The target was a monooxygenase from the bacterium Mesorhizobium, or possibly one domain of that enzyme. The site addressed on it was formed by two helical stretches, far apart in sequence, and the loops beside them. The binder was a miniprotein of 67 residues.

Target sequence: MLTALLFRFPFPGPWGKELTEAARGLARDIATEPGLVWKIWLEDQAAGHAGGIYLFENAADAERYREKHERRLSAMRLSGVTANAFCVNSELSVLTMAGAALEYDPEKWEPVFGKDHAPIRR

Starting binder: DPEAVFETPEFKNLPRRDQFNLRLARANAANGDPGQQAMYRDYIRSLERDARRSPLARTLLRMARQF

Computed backbone of the complex, before any changes:
Amino acid sequence: MLTALLFRFPFPGPWGKELTEAARGLARDIATEPGLVWKIWLEDQAAGHAGGIYLFENAADAERYREKHERRLSAMRLSGVTANAFCVNSELSVLTMAGAALEYDPEKWEPVFGKDHAPIRR
Amino acid sequence: DPEAVFETPEFKNLPRRDQFNLRLARANAANGDPGQQAMYRDYIRSLERDARRSPLARTLLRMARQF
Repeated sequence: MLTALLFRFPFPGPWGKELTEAARGLARDIATEPGLVWKIWLEDQAAGHAGGIYLFENAADAERYREKHERRLSAMRLSGVTANAFCVNSELSVLTMAGAALEYDPEKWEPVFGKDHAPIRR
Repeated sequence: DPEAVFETPEFKNLPRRDQFNLRLARANAANGDPGQQAMYRDYIRSLERDARRSPLARTLLRMARQF
């Protein structure tokens, strides 16, 4: 069952373009995570928080990643991390999507992820 | 303690991007995952290339090699 994973944590920066440049390698590594469909990277500079919304193919892959990423953030000395997993209501979620939502379309996502990304794995 | 560097004034005066990169490098070095180890080594190699012409890169390299 599709599983959403929400991370949020206090974060001192960098922000925006600077974060993009600094985290590009990490983003490419995360894109190879087993069962990951996509990640939306989140920033709230005014509040000093960062986070992510992840969609996983199943709960087991989401849980394995949650533990991995919590360890990474802890080793980075980032504290105050919250990470919660949710089952996706696919029938409702599809009704609120404009044709690309929970079904990955490589043509619609390619400009964001580049050619070597394959968000939907067999 | 490899993470003691994060409490030093020298580290805290670095640009935020470099602080992030050093924290991530420590997390990658501390993990047995081959992909994370490769990211750490790639970071080290990039610093070694830049260290010839950058005092900042030399400082970052000295810190990151302790991980």

On one side of the target's site, a loop from Phe11 to Pro14 led into a helical stretch bearing Leu19, Ala22, Ala23, Leu26 and Asp29. The other side held Lys68, Arg72, Ala75 and Met76, also helical, followed by Arg77 in a loop. Nothing was measured in a laboratory: every structure and outcome here was computed. Each variant carried one or two swaps in the binder and was compared with the parent, meaning the best design up to that point.

The first variant was p.Arg17Ala, in the binder's third helix, where the arginine had rested against the target's Glu18. It was a far better predicted binder and became the parent. Alanine kept the contact with Glu18, and its backbone made a hydrogen bond to that residue. Although arginine beside glutamate looks attractive on paper, the pair had shown no salt bridge, and the shorter side chain probably let the helix settle more comfortably.

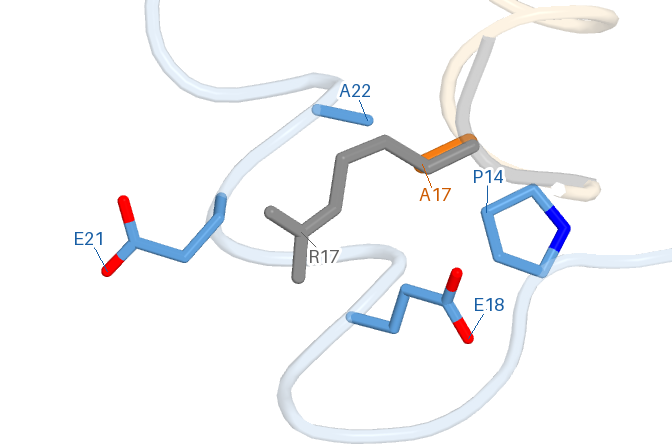
The p.Arg17Ala swap, with the old side chain in gray, the new one in orange and the target's Pro14, Glu18, Glu21 and Ala22 in blue. The close-ups each come from a single predicted structure, whose polar contacts are dashed; the text follows the consensus of the predictions, so the two can differ.

In the first helix, p.Glu3Asp shortened a side chain that lay along the target's Arg77 and formed a salt bridge with it. The result was a better predicted binder, and the swap was carried forward. Aspartate kept the negative charge but hardly reached Arg77. The salt bridge thus seemed dispensable, though the contacts did not explain the gain.

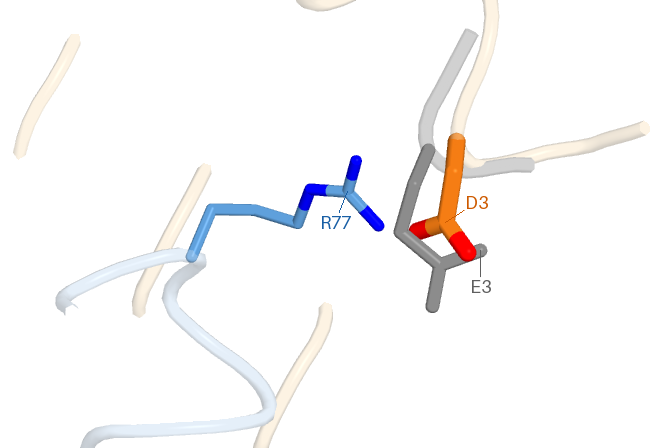
The p.Glu3Asp swap beside the target's Arg77.

The variant p.Phe20Ser + p.Leu24Ile changed two residues a turn apart on the third helix. Phe20 had nestled among the target's Phe11, Pro14, Leu19, Ala22, Ala23 and Met76, while Leu24 had met its Leu26, Arg72 and Met76. This was a far poorer predicted binder, and it could not be placed on the target with confidence. A small, polar serine would probably leave the hydrophobic pocket unfilled, although the isoleucine may have shared the blame.

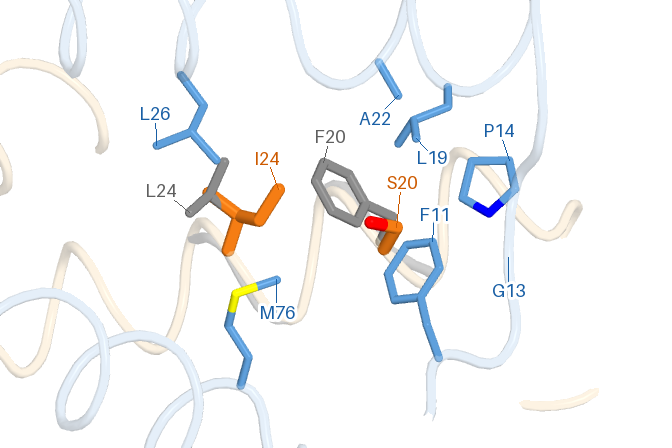
The p.Phe20Ser + p.Leu24Ile variant laid onto the parent's pose, near the target's Phe11, Pro14, Leu19, Ala22, Leu26 and Met76.

With p.Ala17Trp, the largest side chain replaced the methyl group that touched the target's Glu18. It made a much poorer predicted binder. No reliable pose emerged, which suggested that there was too little room here for an indole ring.

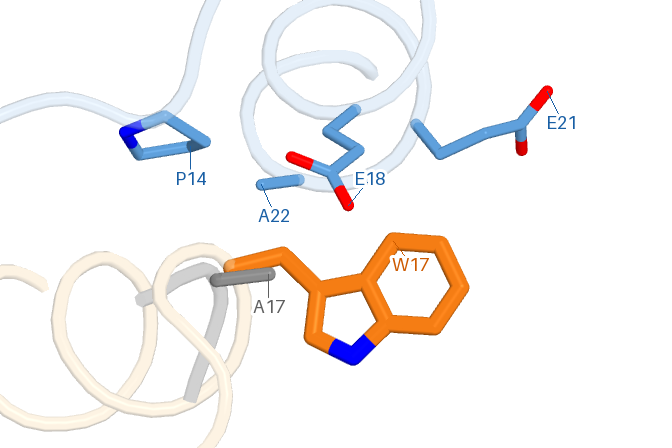
The p.Ala17Trp swap with the target's Pro14, Glu18, Glu21 and Ala22.

One turn along the same helix, p.Asn21Val replaced an asparagine that only grazed the target's Ala22. The variant was a far poorer predicted binder, even though valine made fuller contact with Ala22. Valine branches at its beta carbon, right beside the backbone, and may have crowded the target or destabilized the binder's helix.

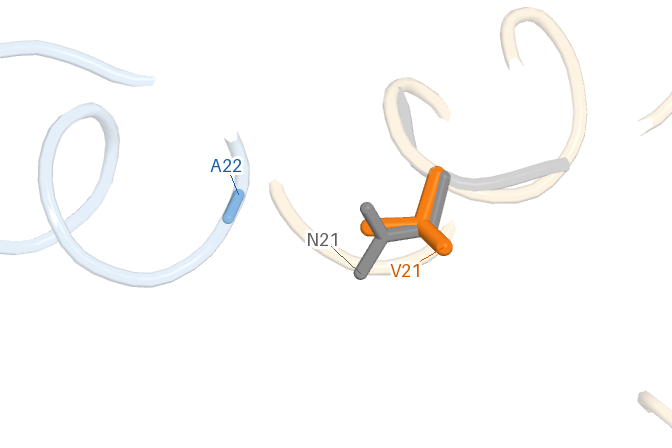
The p.Asn21Val swap opposite the target's Ala22.

Two alanines of the third helix were exchanged in p.Ala17Lys + p.Ala27Tyr. The first had touched the target's Glu18, and the second its Arg72 and Ala75. Together the swaps gave a far poorer predicted binder. Lysine reached the target's Pro14 as well as Glu18, and tyrosine kept the partners of the alanine it replaced. Elsewhere, the binder's Arg16 lost its hold on the target's Pro12 and Pro14, and its Phe20 parted from Leu19, while its Arg23 and Met39 picked up the target's Arg77 and Gly25, respectively. The added bulk may have nudged the helix out of its seat, but neither swap could be singled out.

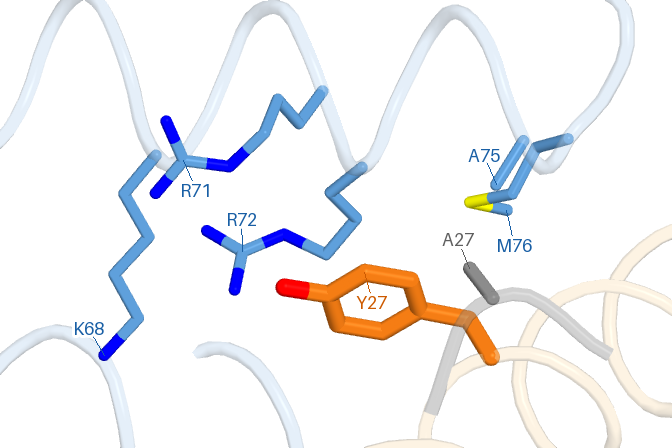
The p.Ala27Tyr swap among the target's Lys68, Arg71, Arg72, Ala75 and Met76.

In p.Ala17Ile + p.Arg23Tyr, the alanine beside the target's Glu18 changed along with an arginine of the same helix, which lay against the target's Met76 and donated a hydrogen bond to its backbone. A poorer predicted binder resulted. Isoleucine touched the target's Pro14, Glu18 and Ala22, and tyrosine leaned on its Met76 and Arg77 without the hydrogen bond. The binder's Asp33 also came close to the target's Asp29, a like charge. Crowding at position 17 and the missing bond were both plausible causes, which this variant alone could not separate.

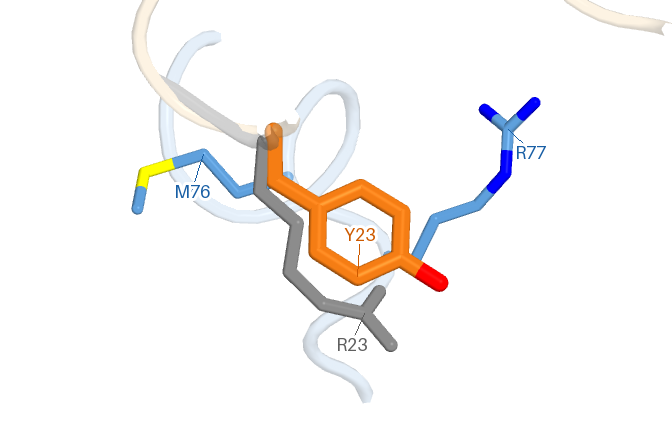
The p.Arg23Tyr swap next to the target's Met76 and Arg77.

Next came p.Arg16Val + p.Gln36Leu. Arg16, in the third helix, had stretched across the target's Pro12, Gly13 and Pro14, with a hydrogen bond to the Pro12 backbone. Gln36, in the fourth, had brushed the target's Lys68 and Arg72. The variant was a comparable predicted binder, and the parent was retained. Valine still met Gly13 and Pro14, while leucine only skimmed the target's Asp29, Lys68 and Arg72. Unless the two swaps offset each other, the hydrogen bond to Pro12 counted for little.

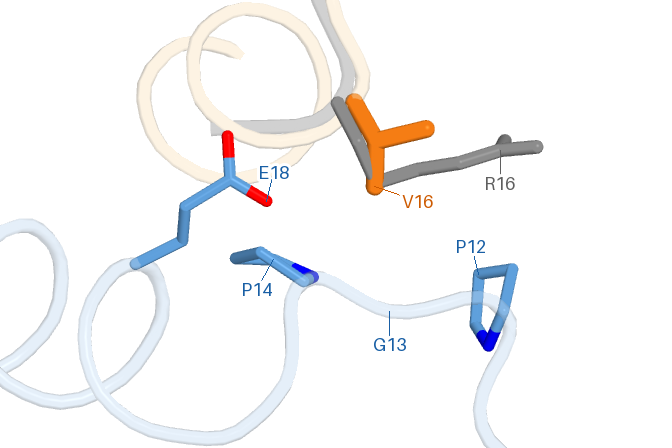
The p.Arg16Val swap with the target's Pro12, Gly13, Pro14 and Glu18.

The single swap p.Gln36Arg put a positive charge where glutamine had lightly touched the target's Lys68 and Arg72. This variant was a far poorer predicted binder. It adopted a different pose, in which the new arginine lay on the target's loop from Pro12 to Pro14 and formed a salt bridge with its Glu18. Repulsion from Lys68 and Arg72 may have disfavored the original arrangement.

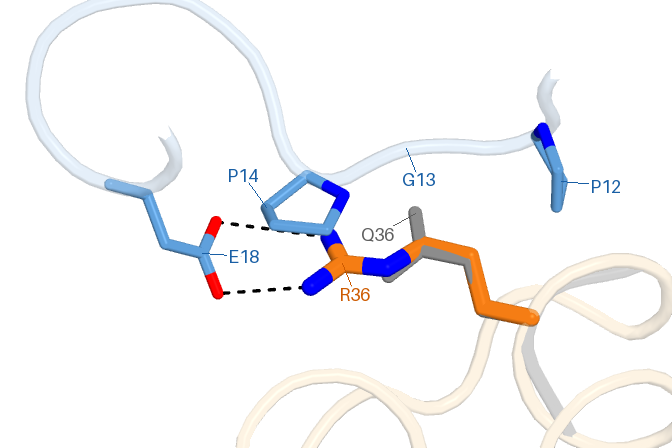
The p.Gln36Arg swap, with the parent laid onto the new pose, beside the target's Pro12, Gly13, Pro14 and Glu18.

Arginine was also placed in the third helix by p.Ala27Arg, where alanine had sat against the target's Arg72 and Ala75. It too gave a much poorer predicted binder, this time with no dependable pose. A long cationic chain beside Arg72 probably suffered from both its size and its charge.

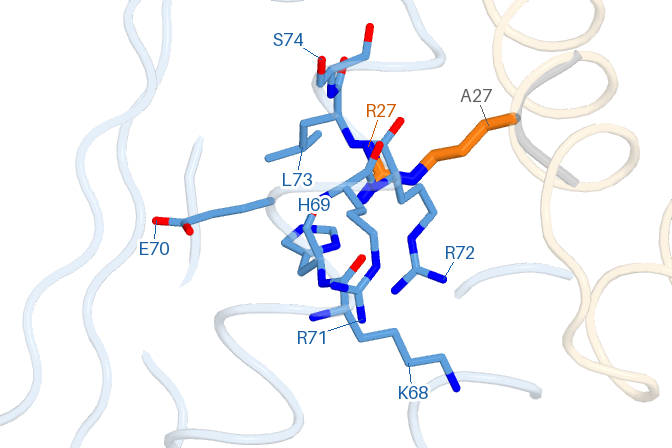
The p.Ala27Arg variant laid onto the parent's pose, along the target's stretch from Lys68 to Ser74.

The swap p.Arg23Ile removed the arginine that rested on the target's Met76 and bonded to its backbone. The outcome was a far poorer predicted binder. Isoleucine still touched Met76, but its side chain could donate no hydrogen bond, and the binder's Asp33 again approached the target's Asp29. The lost bond was probably only part of the cause, since the tyrosine variant had also lacked it and had fallen less far. A short, branched side chain may have fitted this position especially badly.

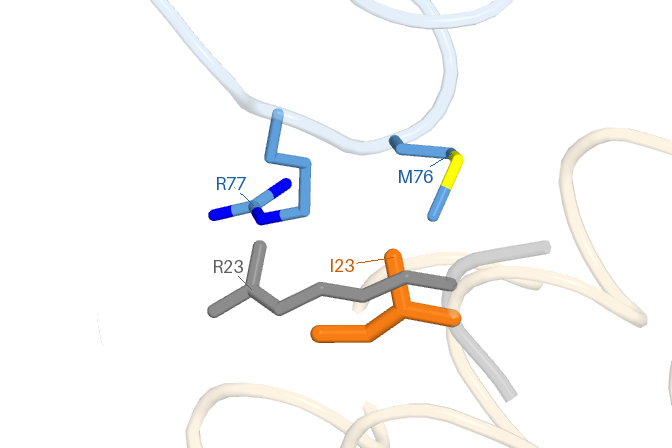
The p.Arg23Ile swap beside the target's Met76 and Arg77.

Two peripheral residues changed in p.Asn21Gln + p.Gln36Val: the asparagine that just reached the target's Ala22, and the glutamine at the fringe of its Lys68 and Arg72. As a predicted binder the variant was about level with the parent, which stayed in place. Gln21 settled against Ala22 and formed a hydrogen bond to its backbone, whereas Val36 made no lasting contact. Meanwhile the binder's Arg16 let go of the target's Gly13, and its Met39 of Leu26, so gains and losses may have cancelled. Position 21 appeared to accept a flexible amide more readily than valine.

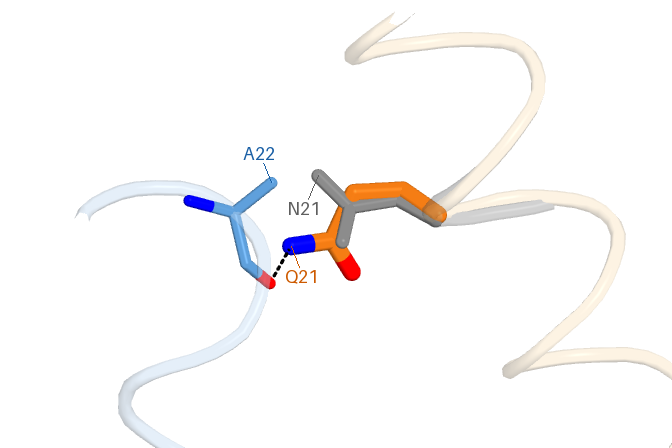
The p.Asn21Gln swap facing the target's Ala22.

The swap p.Arg16Glu reversed the charge of the residue that covered the target's loop from Pro12 to Pro14. It produced a far poorer predicted binder. The pose changed, bringing the glutamate against the target's Gly25 and Asp29, with a hydrogen bond to the backbone of its Leu26. Because an uncharged valine had been tolerated in a paired swap, the likelier problem was the new negative charge, perhaps repelled by the target's nearby Glu18.

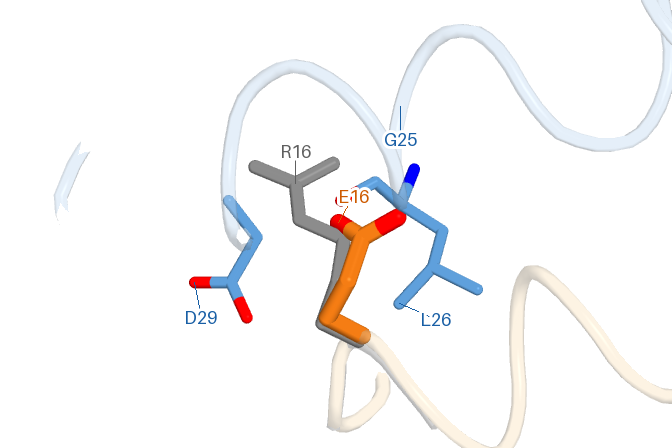
The p.Arg16Glu swap, with the parent laid onto the new pose, near the target's Gly25, Leu26 and Asp29.

Then p.Ala17Ile was made on its own, at the alanine touching the target's Glu18. It was a poorer predicted binder. Isoleucine met the target's Ala22 in place of Glu18, and the binder's Asp33 drew near the target's Asp29, as though the extra bulk had shifted the binder. The setback resembled that of p.Ala17Ile + p.Arg23Tyr, so isoleucine could have accounted for much of that earlier result.

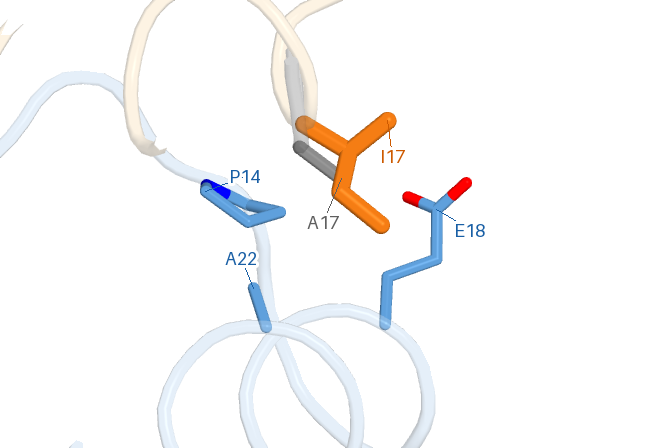
The p.Ala17Ile swap with the target's Pro14, Glu18 and Ala22.

In p.Ala17Leu, an isomer of isoleucine took the same place beside the target's Glu18. This was a far poorer predicted binder. Leucine likewise traded Glu18 for the target's Ala22, and the same two aspartates came together. The contacts did not show why it fared worse than isoleucine. Leucine suits helices well, however, so size seemed the main constraint at this position.

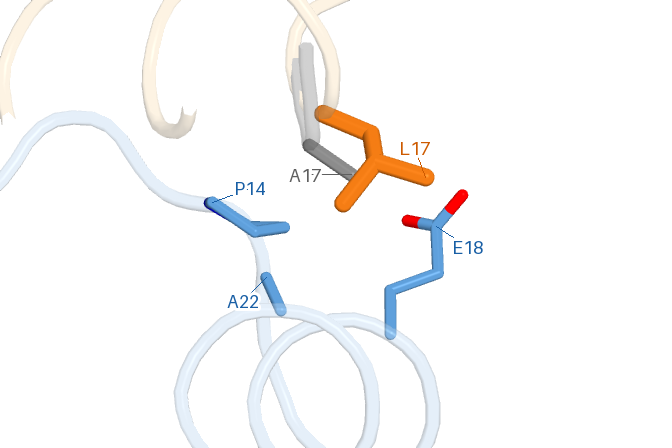
The p.Ala17Leu swap near the target's Pro14, Glu18 and Ala22.

The variant p.Arg16Lys + p.Asn31Ser altered the arginine lying over the target's Pro12, Gly13 and Pro14, together with a loop residue that had no regular contact with the target. It proved a better predicted binder and became the parent. Lysine touched only Pro14, giving up the hydrogen bond to Pro12, and serine found no steady partner on the target. The contacts did not account for the gain, and neither swap could be credited alone, but the bond to Pro12 again looked unnecessary.

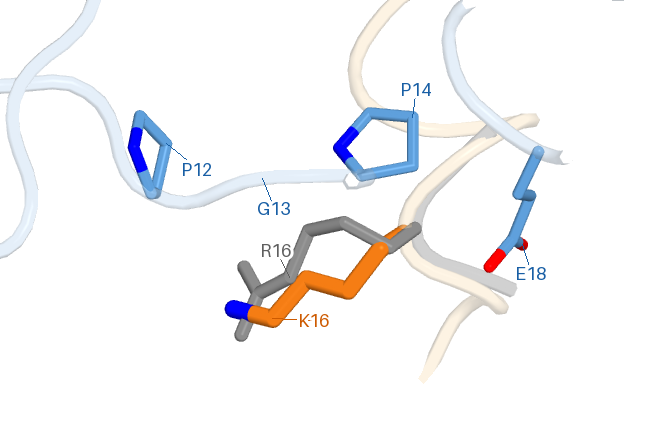
The p.Arg16Lys swap beside the target's Pro12, Gly13, Pro14 and Glu18.

With p.Phe20Ile, an aliphatic side chain replaced the ring held by the target's Phe11, Pro14, Leu19, Ala22, Ala23 and Met76. The variant was a much poorer predicted binder. Isoleucine kept Phe11, Pro14 and Met76 but fell short of Leu19, Ala22 and Ala23. The binder's Phe6 also left the target's Arg77, its Leu24 left Leu26, and its Arg23 lost the hydrogen bond to Met76. New contacts from the binder's Asp3, Asn21 and Leu24, to the target's Arg77, Ala22 and Arg72 respectively, did not compensate. The pocket apparently needed the reach and breadth of the ring as well as its hydrophobicity.

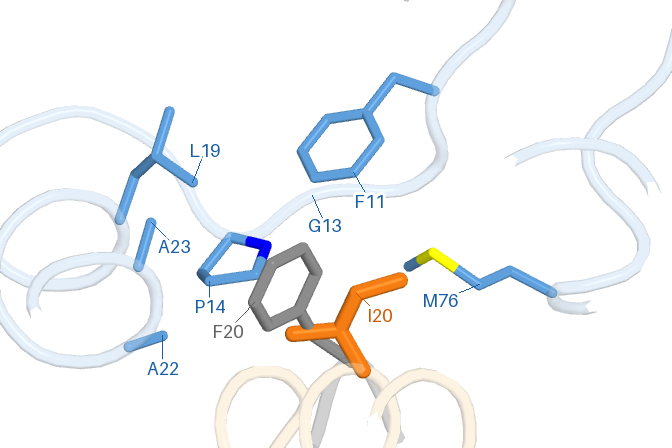
The p.Phe20Ile swap amid the target's Phe11, Pro14, Leu19, Ala22, Ala23 and Met76.

The best design of the series was therefore p.Glu3Asp + p.Arg16Lys + p.Arg17Ala + p.Asn31Ser, a far better predicted binder than the starting design, with a confidently modelled interface.

Final binder: DPDAVFETPEFKNLPKADQFNLRLARANAASGDPGQQAMYRDYIRSLERDARRSPLARTLLRMARQF

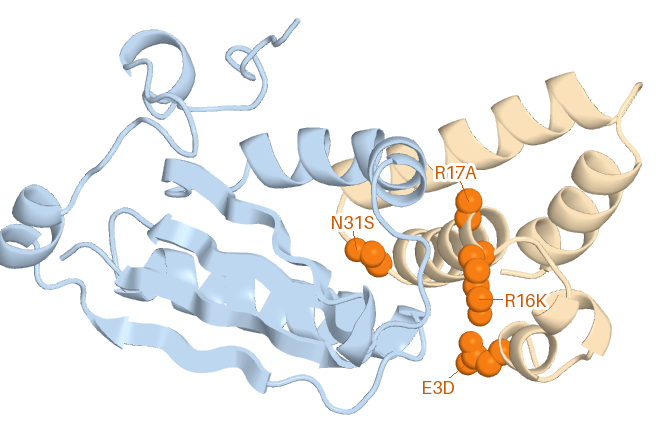
The whole final complex, with the target in pale blue, the binder in pale orange and the side chains that differ from the start as orange spheres.

Taken together, the predictions favored a binder whose third helix carried most of the interface, with Phe20 filling the hydrophobic pocket and Leu24 lying across the target's Leu26 and Met76. They favored arginine at position 23, bonded to the Met76 backbone, and alanine at positions 17 and 27, where the helix seemed to pass close to the target. Lysine at position 16 suited the edge by the target's Pro14, at least alongside serine at position 31. Around this core, the binder's Phe6 met the target's Arg77, its Met39 met Leu26 and Asp29, and its Asp33 formed a salt bridge with Lys68, though none of these three was varied. Asp33 lay near the target's Asp29 even in the best design, so that pairing of like charges did not by itself mark a poor one.

The predictions disfavored a smaller residue at position 20, bulk at 17 or 27, the beta-branched side chains tried at 21 and 23, a negative charge at 16 and a positive charge at 36. Extra contacts and salt bridges were no assurance of improvement. What the predictions favored most consistently was an aromatic anchor in the pocket, with small side chains on the same face of the helix.